# Substitutions in a minibinder designed against a cyanobacterial MqsA family antitoxin

Target, a type II toxin-antitoxin system MqsA family antitoxin from Cyanophyceae (possibly one domain of it): MVCHYCRKEGVQNRRITRTYGKGEDLLVIENIPVVSCPNCGERYLTAATLHEIERIKLQRKTLAVERLVEVASFPL

Starting minibinder, 91 residues: GTRIATVYVDLVDAKSKNDDDGETMVFEMIADDGRITETQKSPEADDSPSRRATAVILDKDGNTMAFKIPPSELPNIRAAIVKNFREFLAQ

Here is the predicted structure of the unmutated complex.
């Protein structure tokens, strides 16, 4: 695979966790593949990954599992 | 009109070292009578002056490229993605 920025070979794959939305609408997506290019230093998600993220967001009731989250808040 | 490409805009908090907080915008590039227009297919995203943006373009033939969107262009993101798409087509 070549880098989408500099077009050189040798890109590396990493995994990250991201959050989308906020509050009670928060969605956590784990193990998102990230491309890292050692030649130009850029990091990016491929179109395929971004497509899958959008699919997860639209179908979250089917694709996501619920987990309990501890929430703390400063007083108003 | 005919969809000829999808542009994904990957928005992350510029202060995030690990890209922990994201937003995504999705645009379809439509060809109609030799003109190209864009249609947003995602919900409207919140504007934030602290975001980093990358346009990732995929056409119907599987060709793909990534473009950084400068912070100065974020207030007019539709114009920015059209410019990036024109650069993509010139490749």
């Amino acid at each position: 695979m070549v880098c989408h920025y500099c077009r050189k070979e040798g890109v590396q794959n990493r995994r990250i966790t991201r959050t989308y939305g906020k509050g009670e609408d928060l969605l956590v997506i784990e193990n998102i593949p990230v491309v890292s290019c050692p030649n130009c230093g850029e990091r990016y998600l491929t179109a395929a990954t971004l497509h899958e993220i959008e699919r997860i967001k639209l179908q979250r009731k089917t694709l996501a599992v619920e987990r309990l989250v501890e929430v703390a808040s400063f007083p108003l | 009109g005919t969809r000829i490409a999808t542009v994904y805009v990957d928005l992350v908090d510029a202060k995030s070292k690990n890209d922990d907080d994201g937003e995504t915008m999705v645009f379809e590039m439509i060809a109609d009578d030799g003109r190209i227009t864009e249609t947003q297919k995602s919900p409207e995203a919140d504007d934030s002056p602290s975001r980093r943006a990358t346009a990732v373009i995929l056409d119907k033939d599987g060709n793909t490229m990534a473009f950084k969107i400068p912070p100065s262009e974020l207030p007019n993101i539709r114009a920015a993605i059209v410019k990036n798409f024109r650069e993509f087509l010139a490749q």

The site on the target comprised a helical face from Ala47 to Lys57, strand residues Ile16 to Tyr20 and Glu42, and loop residues including His4, Tyr5, Arg7 and Lys22. The binder met it with several strands and a loop. All structures and outcomes were computed, not measured by experiment. Each mutant was compared with its parent, the best design up to that point, and all substitutions were in the binder.

## 1. p.Glu38Ile

In silico, p.Glu38Ile left affinity for the target about the same. Neither the acidic side chain nor its hydrophobic replacement made a steady target contact from this spot on strand 3, which probably explains the tolerance. Elsewhere, binder Lys17 gained a backbone hydrogen bond to target Arg43, and binder Tyr8 lost its packing on target Ala47. The parent was kept.

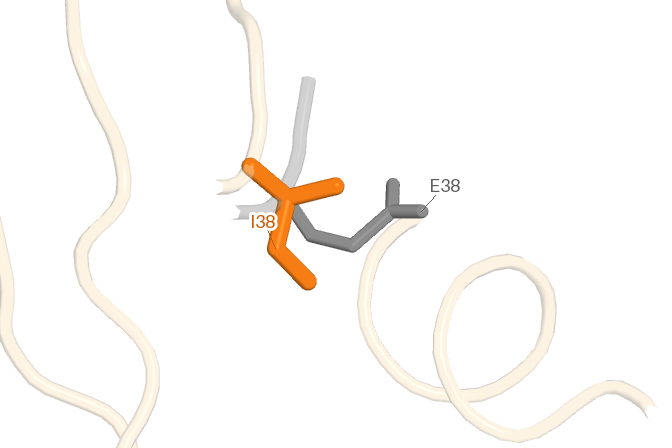
Close-up of p.Glu38Ile, with the old side chain gray and the new one orange; target residues, blue in these close-ups, are too distant to be drawn here. Dashes in these pictures mark polar contacts in a single prediction; only those that persist from model to model count as bonds in the text.

## 2. p.Lys68His

Against the target, p.Lys68His made for a worse predicted binder. Lys68, on strand 5, had packed against target Tyr5 and formed a salt bridge with target Glu42. Histidine touched both residues but offered Glu42 a hydrogen bond in place of the salt bridge. A mostly neutral ring was probably a poorer partner for the carboxylate than a positive amine. Lys68 stayed.

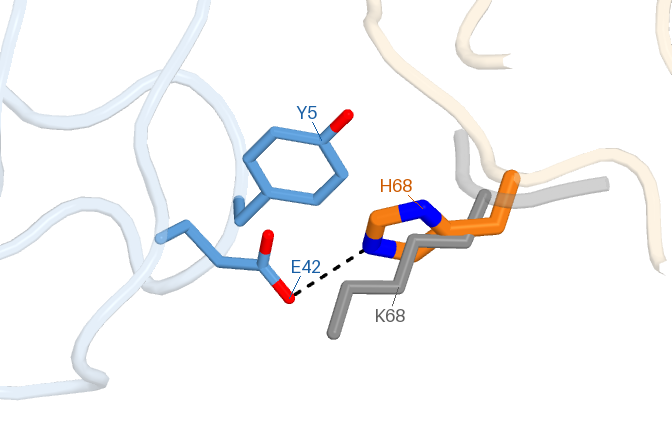
Close-up of p.Lys68His with target Tyr5 and Glu42.

## 3. p.Tyr8Leu

With p.Tyr8Leu in place, the target was predicted to be engaged less well than by the parent. Tyr8, on strand 1, had rested against target Ala47, Leu50 and His51 and hydrogen-bonded to His51. The mutant could not be placed reliably, so its contacts were unknown. Leucine lacks both the broad ring and the hydroxyl, and either loss may have mattered. Tyr8 was retained.

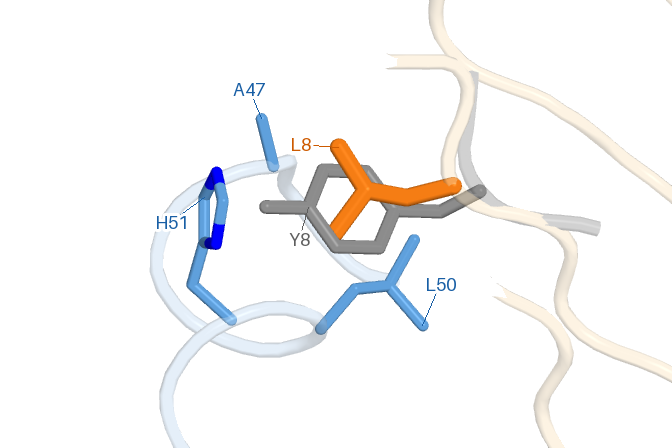
Close-up of p.Tyr8Leu with target Ala47, Leu50 and His51.

## 4. p.Thr64Glu

In silico, p.Thr64Glu raised affinity for the target. Thr64, on strand 5, had only packed against target His4. Glutamate packed against target His4 and Ala47, hydrogen-bonded to His4 and to the backbone of Ala47, and made a backbone hydrogen bond with target Arg7. Its extra reach and hydrogen-bond acceptors apparently let it link the target's N-terminal loop to the start of the helix.

The binder's acidic loop also shifted. Asp19 gained packing and a salt bridge with target Arg18, while Asp21 gained a backbone hydrogen bond to target Thr19 and Asp20 lost one. This mutant became the parent.

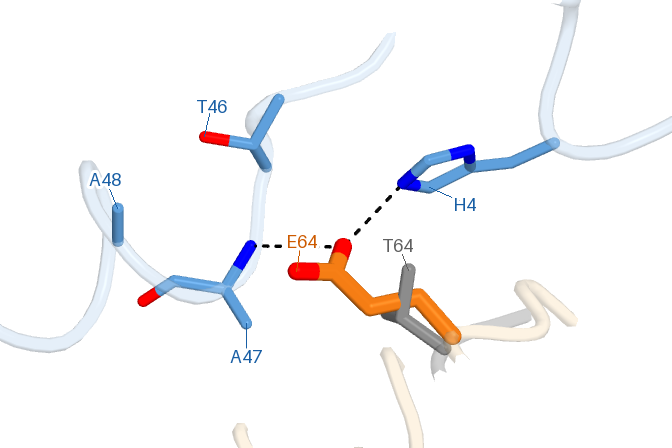
Close-up of p.Thr64Glu with target His4, Thr46, Ala47 and Ala48.

## 5. p.Asp10Ala/p.Thr24Tyr

Against the target, p.Asp10Ala/p.Thr24Tyr made for a far worse predicted binder. In the parent, Asp10 on strand 1 formed a salt bridge with target Arg18 and lay against target Leu50, while Thr24 on strand 2 hydrogen-bonded to target Glu54 and Lys57. No dependable binding pose emerged for the mutant. Alanine could not have kept the salt bridge, and tyrosine may have crowded the helix, but the two effects could not be separated. Both substitutions were dropped.

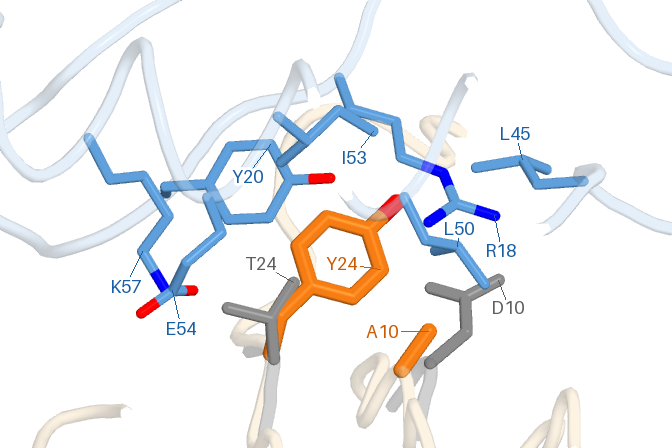
Close-up of p.Asp10Ala/p.Thr24Tyr, laid onto the parent's pose, with target Arg18, Tyr20, Leu45, Leu50, Ile53, Glu54 and Lys57.

## 6. p.Asp21Glu/p.Gly22Asp

With p.Asp21Glu/p.Gly22Asp in place, modelled engagement of the target was far poorer than the parent's. Both loop residues had made backbone hydrogen bonds with target Thr19, and Asp21 had also packed and formed a salt bridge with target Lys22. Glu21 held no steady contact, and Asp22 only grazed target Arg18, Thr19 and Tyr20. Binder Asp19 also lost its hold on target Arg18, and binder Glu64 its bond to the target Ala47 backbone.

Glycine permits backbone angles that other residues disfavor, so replacing it may have distorted the loop, although the longer side chain at 21 could equally have contributed. The parent was kept.

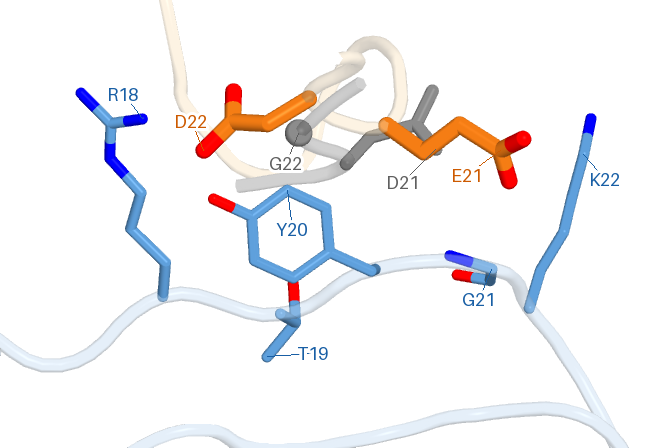
Close-up of p.Asp21Glu/p.Gly22Asp with target Arg18, Thr19, Tyr20, Gly21 and Lys22.

## 7. p.Leu58Ile/p.Phe67Ala

In silico, p.Leu58Ile/p.Phe67Ala had little effect on affinity for the target. On strand 4, isoleucine packed against target Ala47 as the similarly sized leucine had. On strand 5, position 67 only brushed target Tyr5 with or without its ring, suggesting that the phenylalanine added little there. Binder Thr24 gained packing on target Glu54. Neither substitution was carried forward.

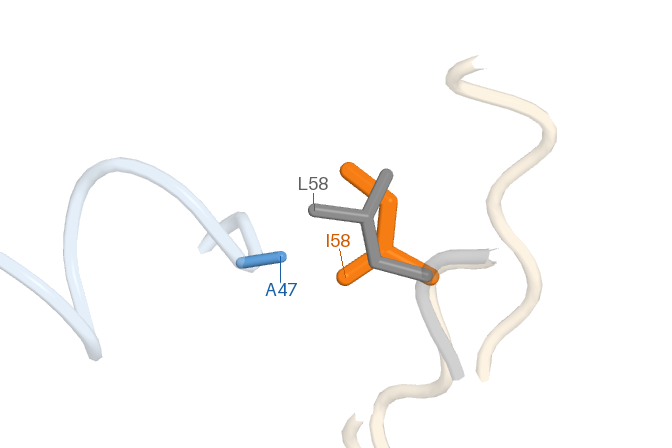
Close-up of p.Leu58Ile with target Ala47.

## 8. p.Ala14Lys

Against the target, p.Ala14Lys made for a weaker binder in the prediction. This loop position had no steady target contact as either residue, so direct contacts did not explain the result. Further along the chain, binder Asp19 stopped packing on target Arg18, and binder Asp21 lost a backbone hydrogen bond to target Thr19. The added positive charge may have disturbed that acidic stretch. Ala14 stayed.

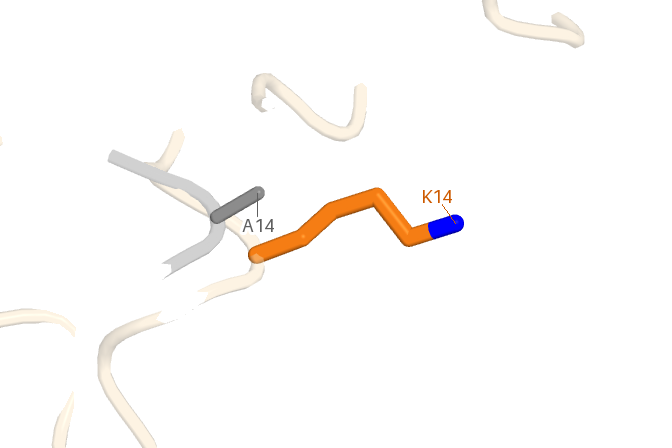
Close-up of p.Ala14Lys, with no target residue near enough to be drawn.

## 9. p.Tyr8Thr

With p.Tyr8Thr in place, the target was expected to be bound less well than by the parent. Threonine kept packing on target Leu50 and a hydrogen bond to target His51, but did not cover Ala47 or His51 as tyrosine had. Binder Val26 lost contact with target Glu54, and the backbone hydrogen bonds of binder Asp21 and Gly22 were rearranged. Since both leucine and threonine fell short, neither hydrophobicity nor a hydroxyl alone seemed enough, and the large ring probably mattered. Tyr8 was retained.

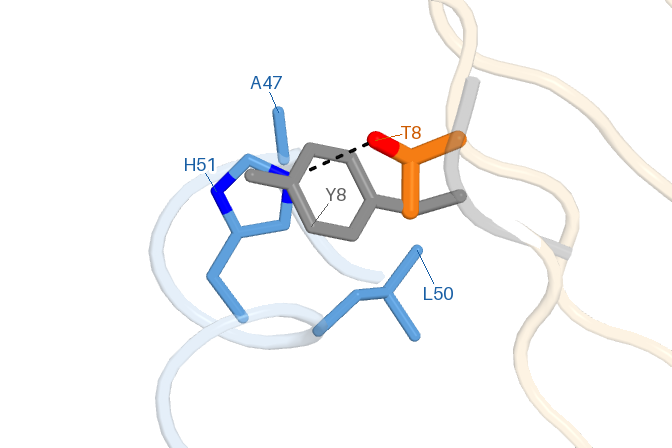
Close-up of p.Tyr8Thr with target Ala47, Leu50 and His51.

## 10. p.Met65Arg/p.Phe67Tyr

In silico, p.Met65Arg/p.Phe67Tyr greatly raised affinity for the target. Met65, on strand 5, had made no steady target contact. Arginine hydrogen-bonded to the backbone of target His4 and Tyr5 and packed against target Arg7, despite the nearby like charge. Its guanidinium group is well suited to donating hydrogen bonds to backbone carbonyls, which may have outweighed the repulsion. Tyr67, like phenylalanine, scarcely reached target Tyr5. The contacts pointed to Arg65, but this mutant could not apportion the gain. It became the parent, carrying both substitutions along with Glu64.

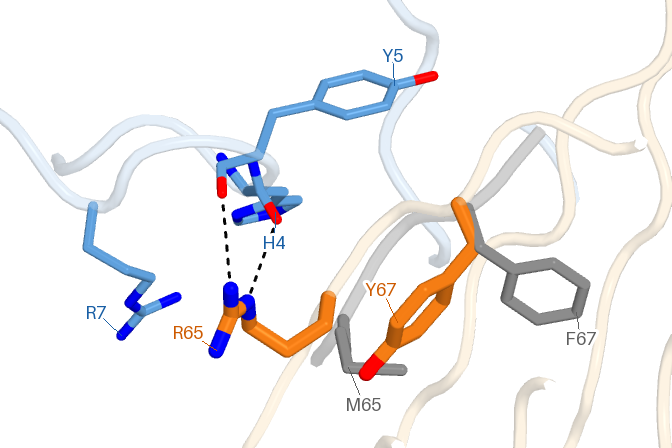
Close-up of p.Met65Arg/p.Phe67Tyr with target His4, Tyr5 and Arg7.

## 11. p.Pro43His/p.Glu64Leu

Against the target, p.Pro43His/p.Glu64Leu made for a much poorer predicted binder. Pro43, in a loop, had only grazed target Glu54, and histidine made no steady contact. Leu64 still packed on target His4, but the hydrogen bonds to His4 and the target Ala47 backbone were gone, as was the packing on Ala47. Other contacts shifted too, including loss of the salt bridge from binder Glu23 to target Lys57. Removing the carboxylate at 64 was the likelier cause, though a share for His43 could not be excluded. The parent was kept.

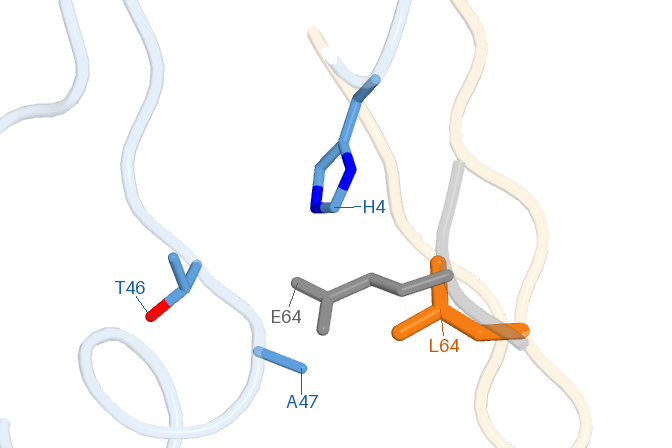
Close-up of p.Glu64Leu with target His4, Thr46 and Ala47.

## 12. p.Ile30Val/p.Lys41Leu

With p.Ile30Val/p.Lys41Leu in place, the target was predicted to be engaged about as well as by the parent. Neither position 30 on strand 2 nor position 41 in a loop made steady target contact before or after. Trimming a methyl group and removing a charge presumably mattered little outside the interface. Neither substitution was adopted.

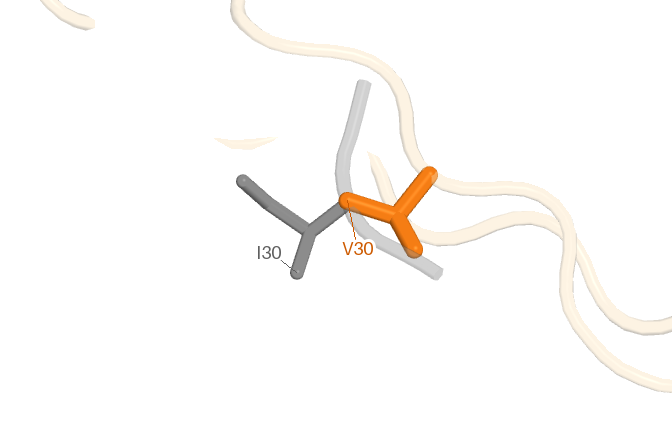
Close-up of p.Ile30Val, with no target residue near enough to be drawn.

## 13. p.Asp20Ala/p.Arg65Tyr

In silico, p.Asp20Ala/p.Arg65Tyr lowered affinity for the target. Loop position 20 made only a glancing contact with target Thr19 as either residue. Tyr65 preserved the packing on target Arg7 and removed the like charge, but lost the hydrogen bonds to the backbone of target His4 and Tyr5. Those bonds were the more plausible source of the decline, although the substitutions were not tested apart. The parent was kept.

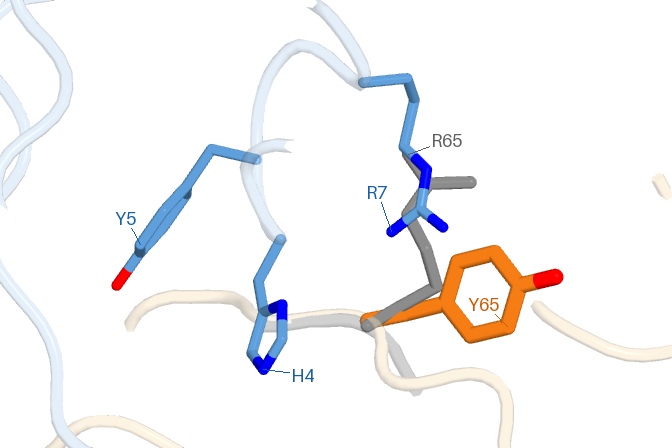
Close-up of p.Arg65Tyr with target His4, Tyr5 and Arg7.

## 14. p.Leu58Phe

Against the target, p.Leu58Phe made for a worse modelled binder. Phenylalanine packed on target Ala47 just as leucine had, so the local contact did not account for the result. In the binder's loop, Asp19 lost packing on target Arg18, and backbone hydrogen bonding to target Thr19 moved from Asp21 to Asp20. Given that isoleucine had been tolerated in a double mutant, the ring may have been too bulky and nudged the binder's position. Leu58 stayed.

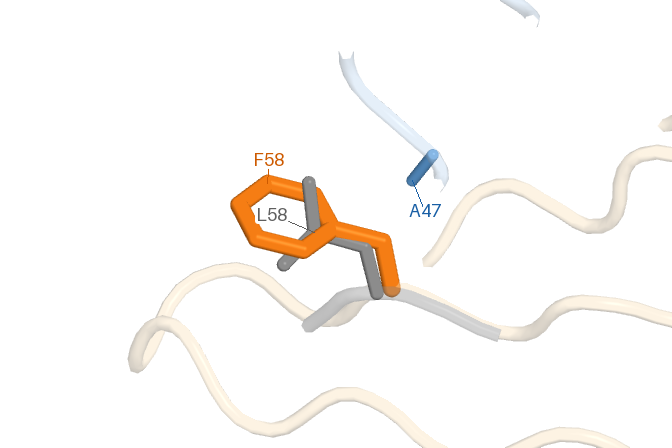
Close-up of p.Leu58Phe with target Ala47.

## 15. p.Arg65Thr

With p.Arg65Thr in place, predicted binding was far weaker than the parent's. The short threonine made no steady target contact, giving up the hydrogen bonds to the target His4 and Tyr5 backbone and the packing on target Arg7. Neighboring binder Ala66 also lost its main-chain hydrogen bond with target His4. New contacts from binder Asp10 and Thr24 did not compensate. Because Tyr67 was still present, this single substitution showed how much the parent's prediction relied on arginine at 65, which was retained.

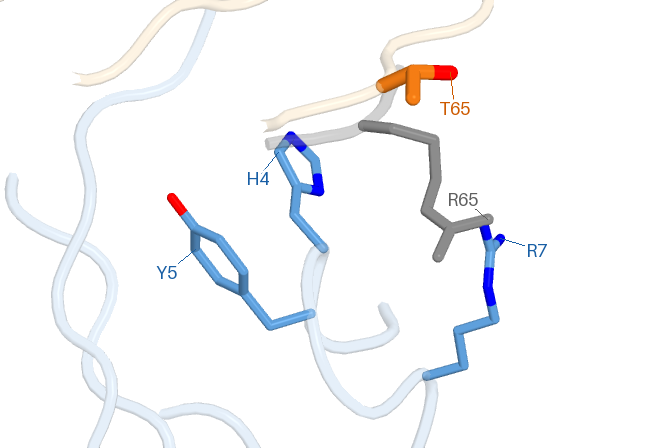
Close-up of p.Arg65Thr with target His4, Tyr5 and Arg7.

## 16. p.Pro43Ala

In silico, p.Pro43Ala did not appreciably alter affinity for the target. Alanine lost proline's faint contact with target Glu54, and binder Glu23 lost its salt bridge to target Lys57, so both seemed dispensable. This supported the inference that mutant 11 had suffered mainly at position 64, though histidine is bulkier than alanine. The parent was kept.

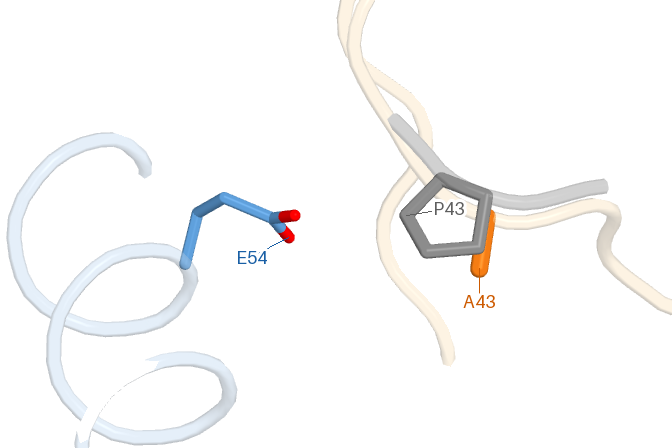
Close-up of p.Pro43Ala with target Glu54.

## The best design and what the target wants

The best design was mutant 10, carrying p.Thr64Glu/p.Met65Arg/p.Phe67Tyr. It was predicted to bind far better than the starting design, with a confidently modelled interface.

Its sequence: GTRIATVYVDLVDAKSKNDDDGETMVFEMIADDGRITETQKSPEADDSPSRRATAVILDKDGNERAYKIPPSELPNIRAAIVKNFREFLAQ

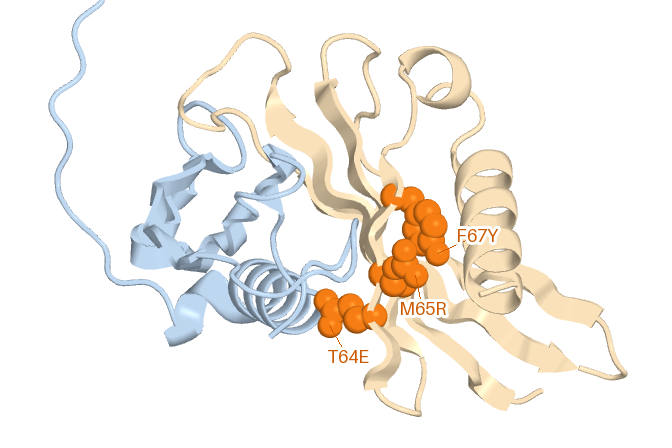
The whole final complex, with the target pale blue, the binder pale orange and the side chains that differ from the start as orange spheres.

At the target's N-terminal loop, the predictions favored long polar side chains on binder strand 5. Glu64 linked target His4 and Ala47, Arg65 hydrogen-bonded to the backbone of target His4 and Tyr5, and Lys68 paired with target Glu42. Between them, binder Ala66 lay against target His4 and Tyr5.

On the target helix, they favored a large hydrogen-bonding aromatic at binder position 8 and a medium-sized aliphatic residue at 58, with binder Val26 and Val56 adding packing that was never tested by substitution. Along the target strand, they favored keeping binder Asp10 opposite Arg18, and binder Asp21 and Gly22 against Thr19, although that evidence came from double mutants.

The predictions argued against shrinking Tyr8, enlarging Leu58, removing the charge at 68, or giving up the hydrogen bonds made from 64 and 65. They also disfavored lysine at 14, even though it made no steady target contact. The substitutions tried at binder positions 30, 38 and 41, and alanine at 43, brought no clear predicted gain or loss.